Client: The target is the sugar-specific transcriptional regulator TrmB from Haloferacales.

Target sequence: MQQTVPTIEVPGELNSPAAKLVYLYLTTHDGASITDLQDGLEMKKISLYSILGTLSKRGFVRQDEERYHIAN

Starting nanobody: EVQLVESGGGLVQPGGSLRLSCTTSTSISRLIRVGWYRQAPGKQRELVASIYIDDDKDYADSMKGRFTISRDNARNTVFLEMNNLTTEDTAVYYCNAVKADDNGDPVDYWGQGTQVTVSS

A model of the two together, with the target as the first chain:
Amino acid sequence: MQQTVPTIEVPGELNSPAAKLVYLYLTTHDGASITDLQDGLEMKKISLYSILGTLSKRGFVRQDEERYHIAN
Amino acid sequence: EVQLVESGGGLVQPGGSLRLSCTTSTSISRLIRVGWYRQAPGKQRELVASIYIDDDKDYADSMKGRFTISRDNARNTVFLEMNNLTTEDTAVYYCNAVKADDNGDPVDYWGQGTQVTVSS
Repeated sequence: MQQTVPTIEVPGELNSPAAKLVYLYLTTHDGASITDLQDGLEMKKISLYSILGTLSKRGFVRQDEERYHIAN
Repeated sequence: EVQLVESGGGLVQPGGSLRLSCTTSTSISRLIRVGWYRQAPGKQRELVASIYIDDDKDYADSMKGRFTISRDNARNTVFLEMNNLTTEDTAVYYCNAVKADDNGDPVDYWGQGTQVTVSS
């Protein structure tokens, strides 16, 4: 029985290490709230909101109520 | 590019109340955090209260139970209700807003400040 290893690709246009971490976290989790991201990444809320806002505007992330998901 | 205008400061007696307003030139729904800082003579500027885009609120420990922050998105205004004021609350109160730049980095914007004086 062969195990497959998922391929995780971070968009190249994400230059910030923090933005890459947020994107990677969302890729490997089934949605996340701001509190989940704070706890999982140990990042300040202000930084997370700033990154998520930009990721959403660029189409990488979508928001469903209080949860964020990778778009498409 | 964000302009902030404070109002509501003034002279009040100890035990009194004031309501500060901060009106933003940008839709408040685009601001990650809006808050109030204060600076008394000879002291460093300190956080009083802030409200995040998700309506989560943060208060300095010394303001617990006396101050309330709120926002009205339709009026692009954030309020600070200050109750049971003491002379130690005398300071210039500054509105602060945080907005993300195109790279996702937070950028701070500051108002000109409004004087609050608590004196008997």

Consultant: The structures and binding effects discussed here are all computed predictions, not laboratory measurements.

Client: Numbering the nanobody sequentially, what does Y52E+D56R+A100Q+G104V do?

Consultant: These swaps fall in CDR2 and CDR3, where the old contacts are unknown because the starting design has no reliable placement on TrmB. Predicted binding is reduced. The mutant is not reliably placed either, so the start remains the working design.

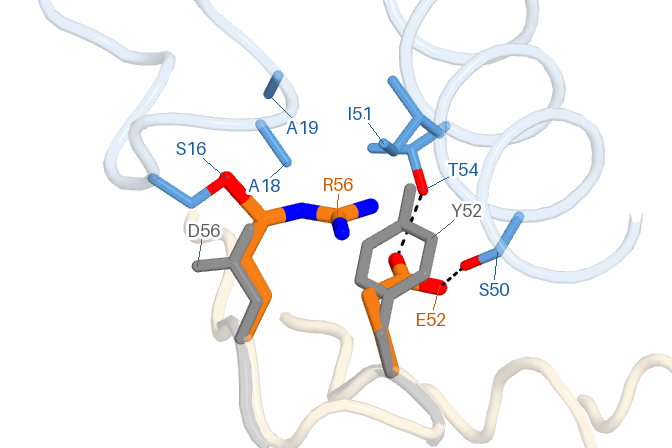
Y52E and D56R near target Ser16, Ser50 and Thr54, with the old binder overlaid on the new pose (old side chains gray, new ones orange, target residues blue). The close-ups each come from a single predicted structure, whose polar contacts are dashed; the text goes by what most predictions agree on, which may be fewer bonds.

Client: What about D105S?

Consultant: It removes a negative charge from CDR3, at a residue with no known partner. Predicted binding is essentially unchanged and the pose stays uncertain, so the swap is not kept.

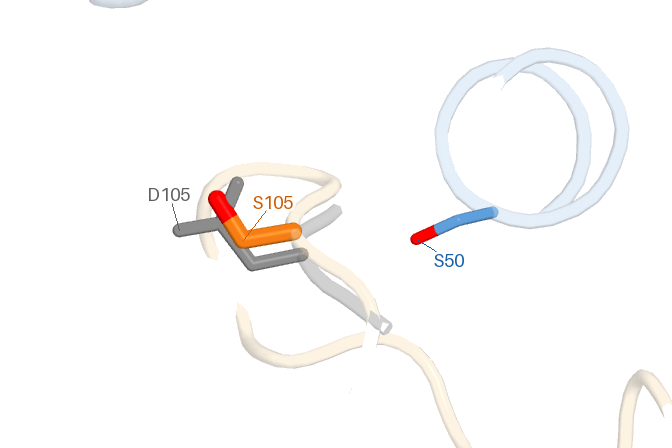
D105S beside target Ser50.

Client: And Y52E by itself?

Consultant: An acid replaces an aromatic ring in CDR2, again with no established contacts. The swap is predicted to be harmless but brings no gain. Glu52 alone therefore does not seem to account for the first mutant's decline.

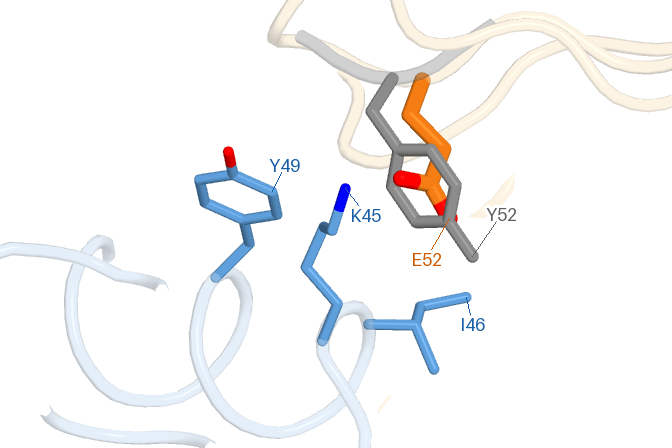
Y52E with target Lys45, Ile46 and Tyr49.

Client: How does D56E+V98E+N103I+D105L fare?

Consultant: It lengthens a CDR2 acid, adds an acid to CDR3 and makes two polar CDR3 positions hydrophobic. It ranks worse, and there is no dependable pose to show why.

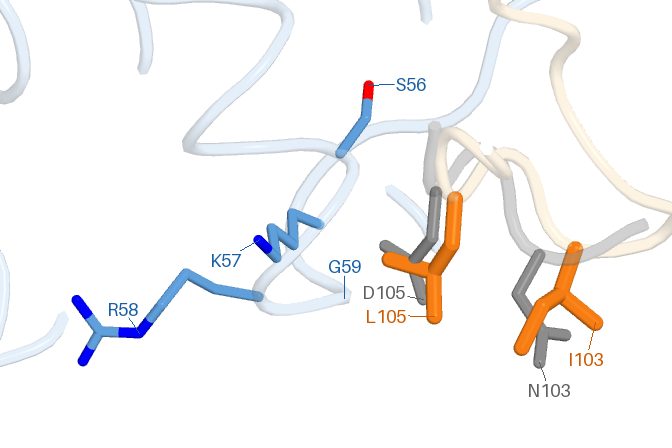
D105L and N103I near target Lys57 and Arg58, with the old binder overlaid on the new pose.

Client: What happens with Y52G?

Consultant: The side chain disappears entirely, which is computed to be unfavorable. Since glutamate is tolerated, glycine may leave the loop too flexible or too bare, though no contacts back that inference.

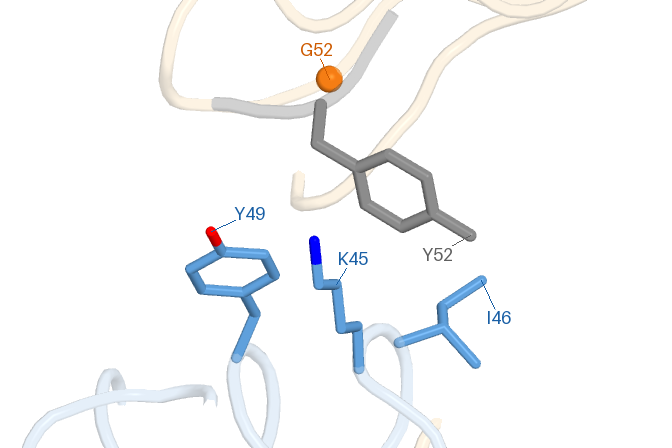
Y52G with target Lys45, Ile46 and Tyr49.

Client: And Y52Q+P106N?

Consultant: Amides replace the CDR2 ring and a backbone-restraining proline in CDR3. This mutant is expected to be a weaker binder. Its placement is uncertain, and the two effects cannot be separated.

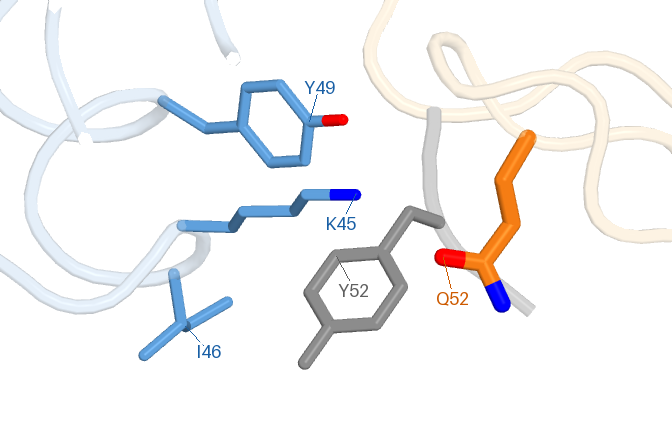
Y52Q near target Lys45, Ile46 and Tyr49.

Client: What of D102G+N103F?

Consultant: Two polar CDR3 neighbors give way to glycine and an aromatic ring. The mutant ranks about level with the start, still without a settled pose, and is set aside.

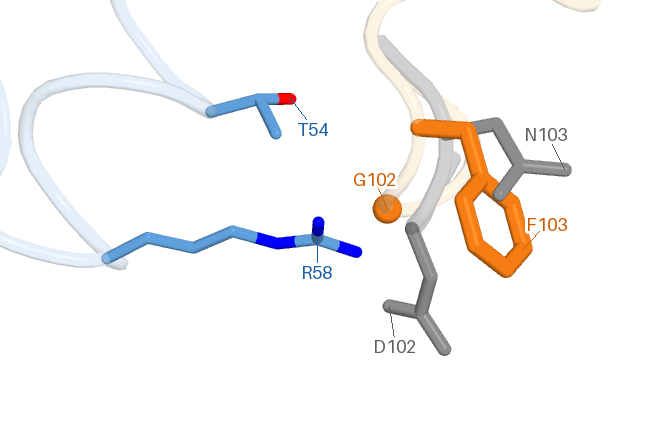
N103F and D102G near target Thr54 and Arg58.

Client: How about D56W+P106Y?

Consultant: Large aromatics enter CDR2 and CDR3, replacing residues with no known partners. The pair is predicted to be harmful, and the added bulk yields no convincing interface.

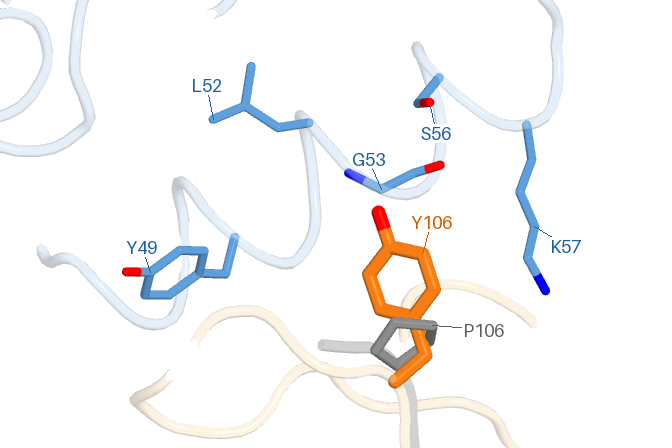
P106Y near target Tyr49, Leu52 and Lys57, with the old binder overlaid on the new pose.

Client: And Y52R+I53P+V98I+N103H?

Consultant: CDR2 gains a positive charge and a proline, while CDR3 takes a larger hydrophobe and a histidine. Predicted binding drops, with no trustworthy contacts to explain it.

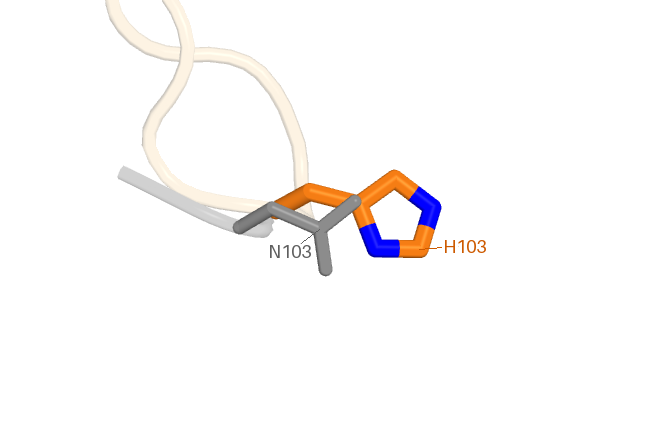
N103H, with the old binder overlaid on the new pose and no target residue close enough to draw.

Client: What does G104N do?

Consultant: It gives a CDR3 glycine a small polar side chain. Predicted binding stays about the same and the pose is unresolved, so the working design is still the start.

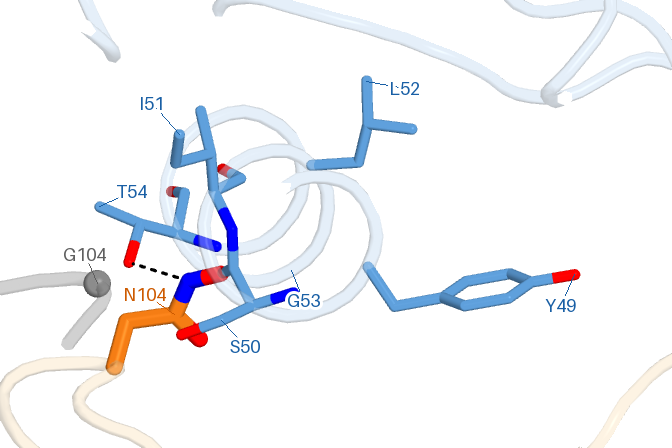
G104N near target Ser50, Ile51 and Thr54.

Client: What about I53Y+D56N?

Consultant: In CDR2, a hydrophobe becomes an aromatic with a hydroxyl and an acid becomes a neutral amide, neither having known contacts beforehand. Predicted binding is improved, and this becomes the working design.

A credible pose now emerges. Binder Tyr53 rests against target Tyr49 and hydrogen-bonds to the backbone of target Tyr49 and Gly53, while binder Asn56 hydrogen-bonds to target Lys45. These links plausibly anchor CDR2 on that helix, though neither swap can take sole credit.

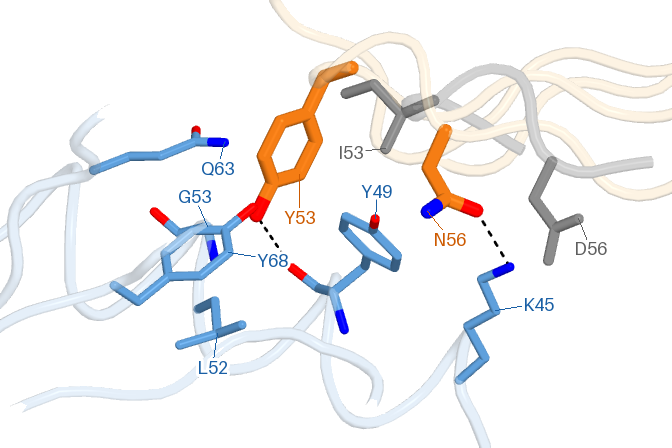
I53Y and D56N with target Lys45, Tyr49 and Gly53.

Client: How does Y53L+D54Y+D58E+G104R compare with that?

Consultant: Besides Tyr53, it alters binder Asp54, which lies against target Tyr49 and hydrogen-bonds to it and Tyr68. Binder Asp58 forms a salt bridge with target Lys45, and the backbone of binder Gly104 hydrogen-bonds to target Ser50. The mutant ranks worse and loses its reliable placement, perhaps because several polar links are disturbed together.

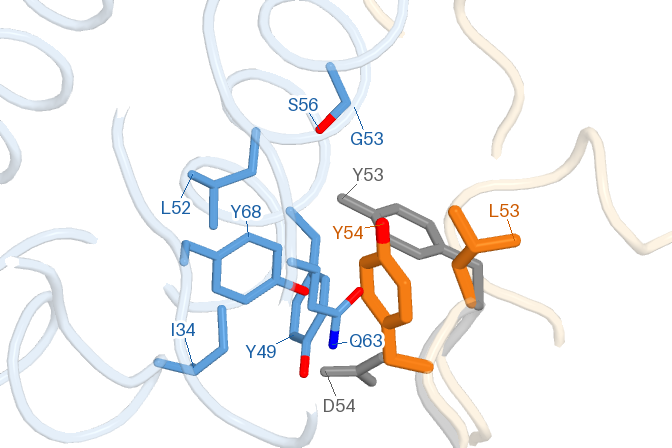
Y53L and D54Y near target Tyr49 and Tyr68, with the mutant overlaid on the earlier pose.

Client: And I32S+Y53W+D54Q+K57F?

Consultant: Binder Ile32, in CDR1, nestles against target Ile46, Tyr49 and Ser50. Binder Tyr53 and Asp54 hold target Tyr49, and binder Lys57 only grazes target Lys45. The mutant is expected to be a much weaker binder, with no dependable pose. Losing Ile32's hydrophobic surface while changing two other partners of target Tyr49 is a possible cause.

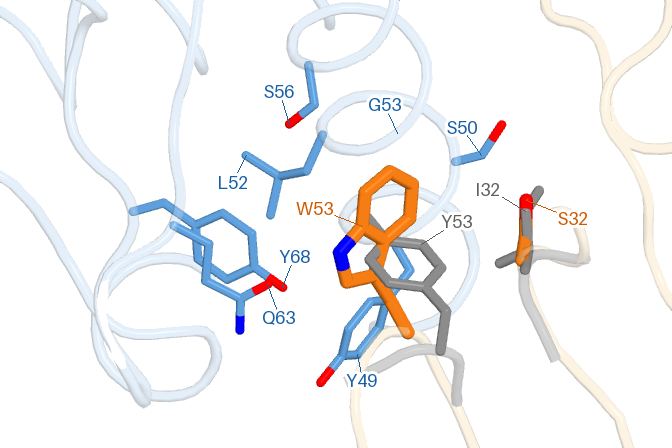
Y53W and I32S near target Tyr49 and Ser50, with the mutant overlaid on the earlier pose.

Client: What does Y52F+N56T+D102S+G104Q give?

Consultant: Binder Tyr52 lies across target Lys45, Ile46 and Tyr49, and binder Asn56 bonds to that lysine. In CDR3, Asp102 brushes target Arg58 and Gly104 has its backbone bond to target Ser50. Predicted binding is sharply reduced and the pose becomes uncertain. Threonine may be too short to reach target Lys45, but no swap is isolated.

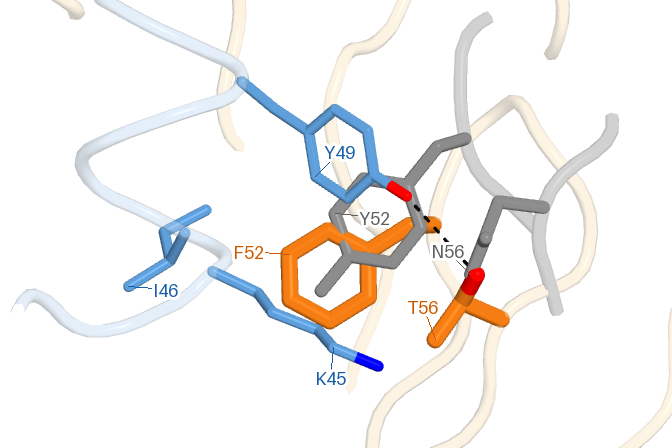
Y52F and N56T with target Lys45, Ile46 and Tyr49.

Client: And Y53T+D54E?

Consultant: Both old residues touch and hydrogen-bond to target Tyr49, with further bonds to target Gly53 and Tyr68. The pair is computed to be unfavorable, and no firm pose remains. A shorter side chain next to a longer acid may misalign those bonds. The working design stays as it is.

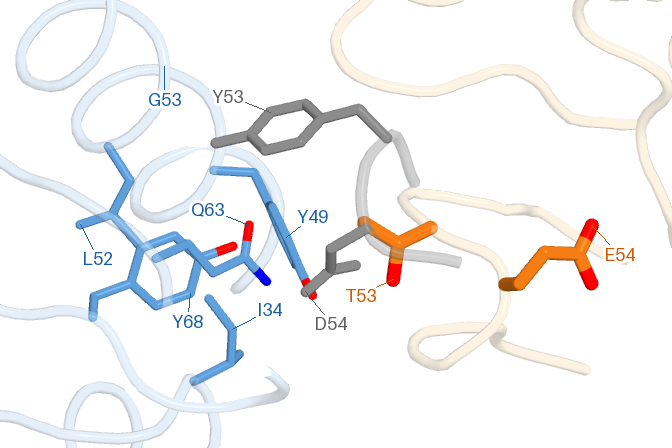
Y53T and D54E near target Tyr49 and Tyr68, with the mutant overlaid on the earlier pose.

Client: What about G104Y?

Consultant: Binder Gly104 offers just its backbone bond to target Ser50. With tyrosine there, predicted binding is greatly improved, and the swap joins the working design.

The backbone bond survives, while Tyr104 settles against target Leu14, Ser16, Ala19, Ile51, Thr54 and Leu55 and hydrogen-bonds to Arg58. Binder Ala100 also comes against target Ser50. The ring probably fills a largely hydrophobic pocket with a polar rim. That fits the lack of gain from small, polar asparagine, although that swap was made in the starting design.

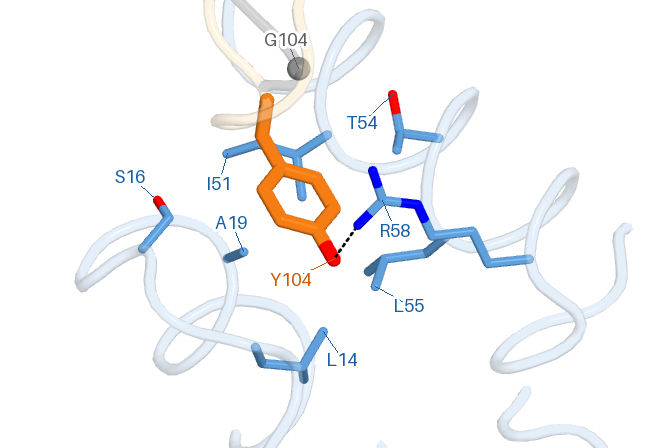
G104Y with target Leu14, Ala19, Ile51, Leu55 and Arg58.

Client: How does Y52D+A100Y fare?

Consultant: It replaces the ring lying over target Lys45, Ile46 and Tyr49, and enlarges the alanine touching target Ser50. The mutant ranks far worse and cannot be placed reliably. Crowding at binder position 100 or lost packing at 52 could be responsible. Glutamate was tolerated at 52, but in a design with no settled interface.

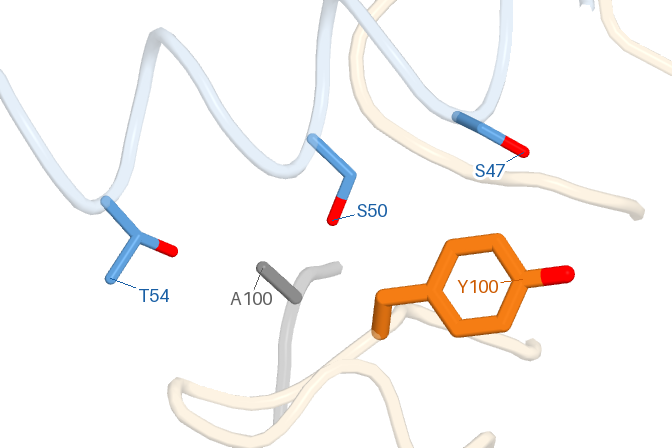
A100Y near target Ser47, Ser50 and Thr54.

Client: And R30N+L31F+Y53D+A100S?

Consultant: Binder Arg30 and Leu31, in CDR1, make no lasting target contact. Binder Tyr53 now lies against target Tyr49 and Gly53, bonding to their backbone and to Tyr68, and binder Ala100 touches target Ser50. The mutant is expected to be a stronger binder and becomes the working design.

Asn30 and Phe31 still have no steady partners, and Asp53 only skims target Tyr49. Ser100, however, stays against target Ser50 and hydrogen-bonds to its side chain, its backbone and Thr54. Binder Asp101 and Asp102 add backbone bonds to target Thr54 and Arg58 respectively, and binder Ile32 picks up contact with target Ile46. A firmer CDR3 may outweigh the loss of Tyr53, though the swaps share the credit.

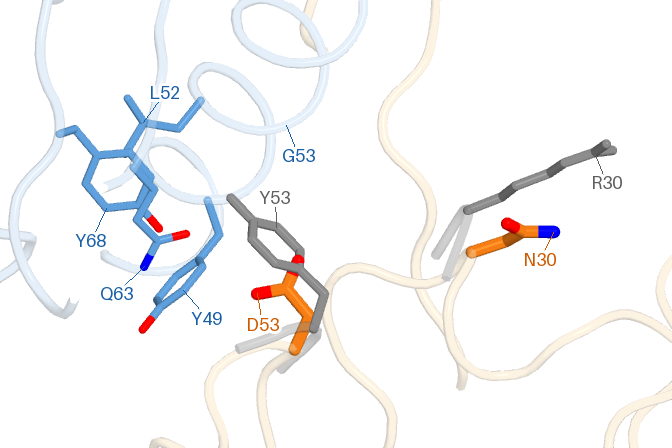
Y53D and R30N, with target Tyr49, Gly53 and Tyr68.

Client: Which design is best overall?

Consultant: That last mutant, which carries R30N+L31F+I53D+D56N+A100S+G104Y relative to the start. It ranks far better than the starting design, and its predicted interface is moderately confident.

Final sequence: EVQLVESGGGLVQPGGSLRLSCTTSTSISNFIRVGWYRQAPGKQRELVASIYDDDNKDYADSMKGRFTISRDNARNTVFLEMNNLTTEDTAVYYCNAVKSDDNYDPVDYWGQGTQVTVSS

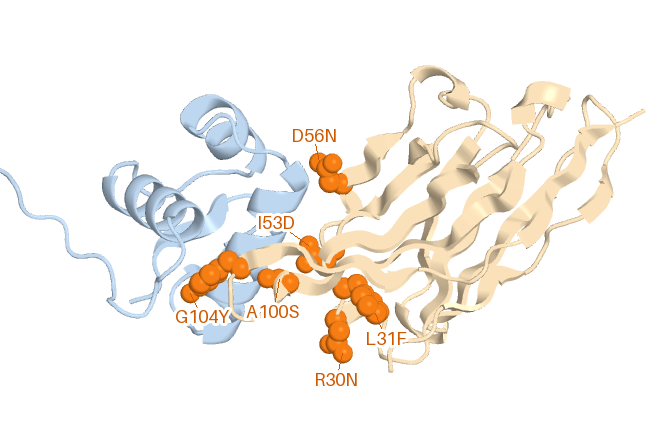
The whole final complex, with the target pale blue, the binder pale orange and side chains that differ from the start as orange spheres.

Client: So what does this target want from a binder?

Consultant: The predictions favor a grip along the target helix from Lys45 to Arg58. The clearest preference is tyrosine at binder position 104, covering the pocket around target Leu14, Ile51 and Leu55 and bonding to Arg58. Nearby, they favor a small hydroxyl side chain at binder 100 for target Ser50 and Thr54, and an acid at 102 for a salt bridge with target Arg58.

At the other end, binder Asn56 and Asp58 offer target Lys45 a hydrogen bond and a negative charge. Binder Ile32, Tyr52, Val98 and Pro106, along with Arg33, cover target Ile46, while binder Asp54 bonds to target Tyr49. These roles rest mostly on modelled contacts, and the aromatic at binder 53 appears dispensable once CDR3 is anchored.

The predictions argue against glycine at binder 52 and, less firmly because the swaps came in groups, against bulk at 100, replacing Ile32 or Asp54, and changing several partners of target Lys45 and Tyr49 at once.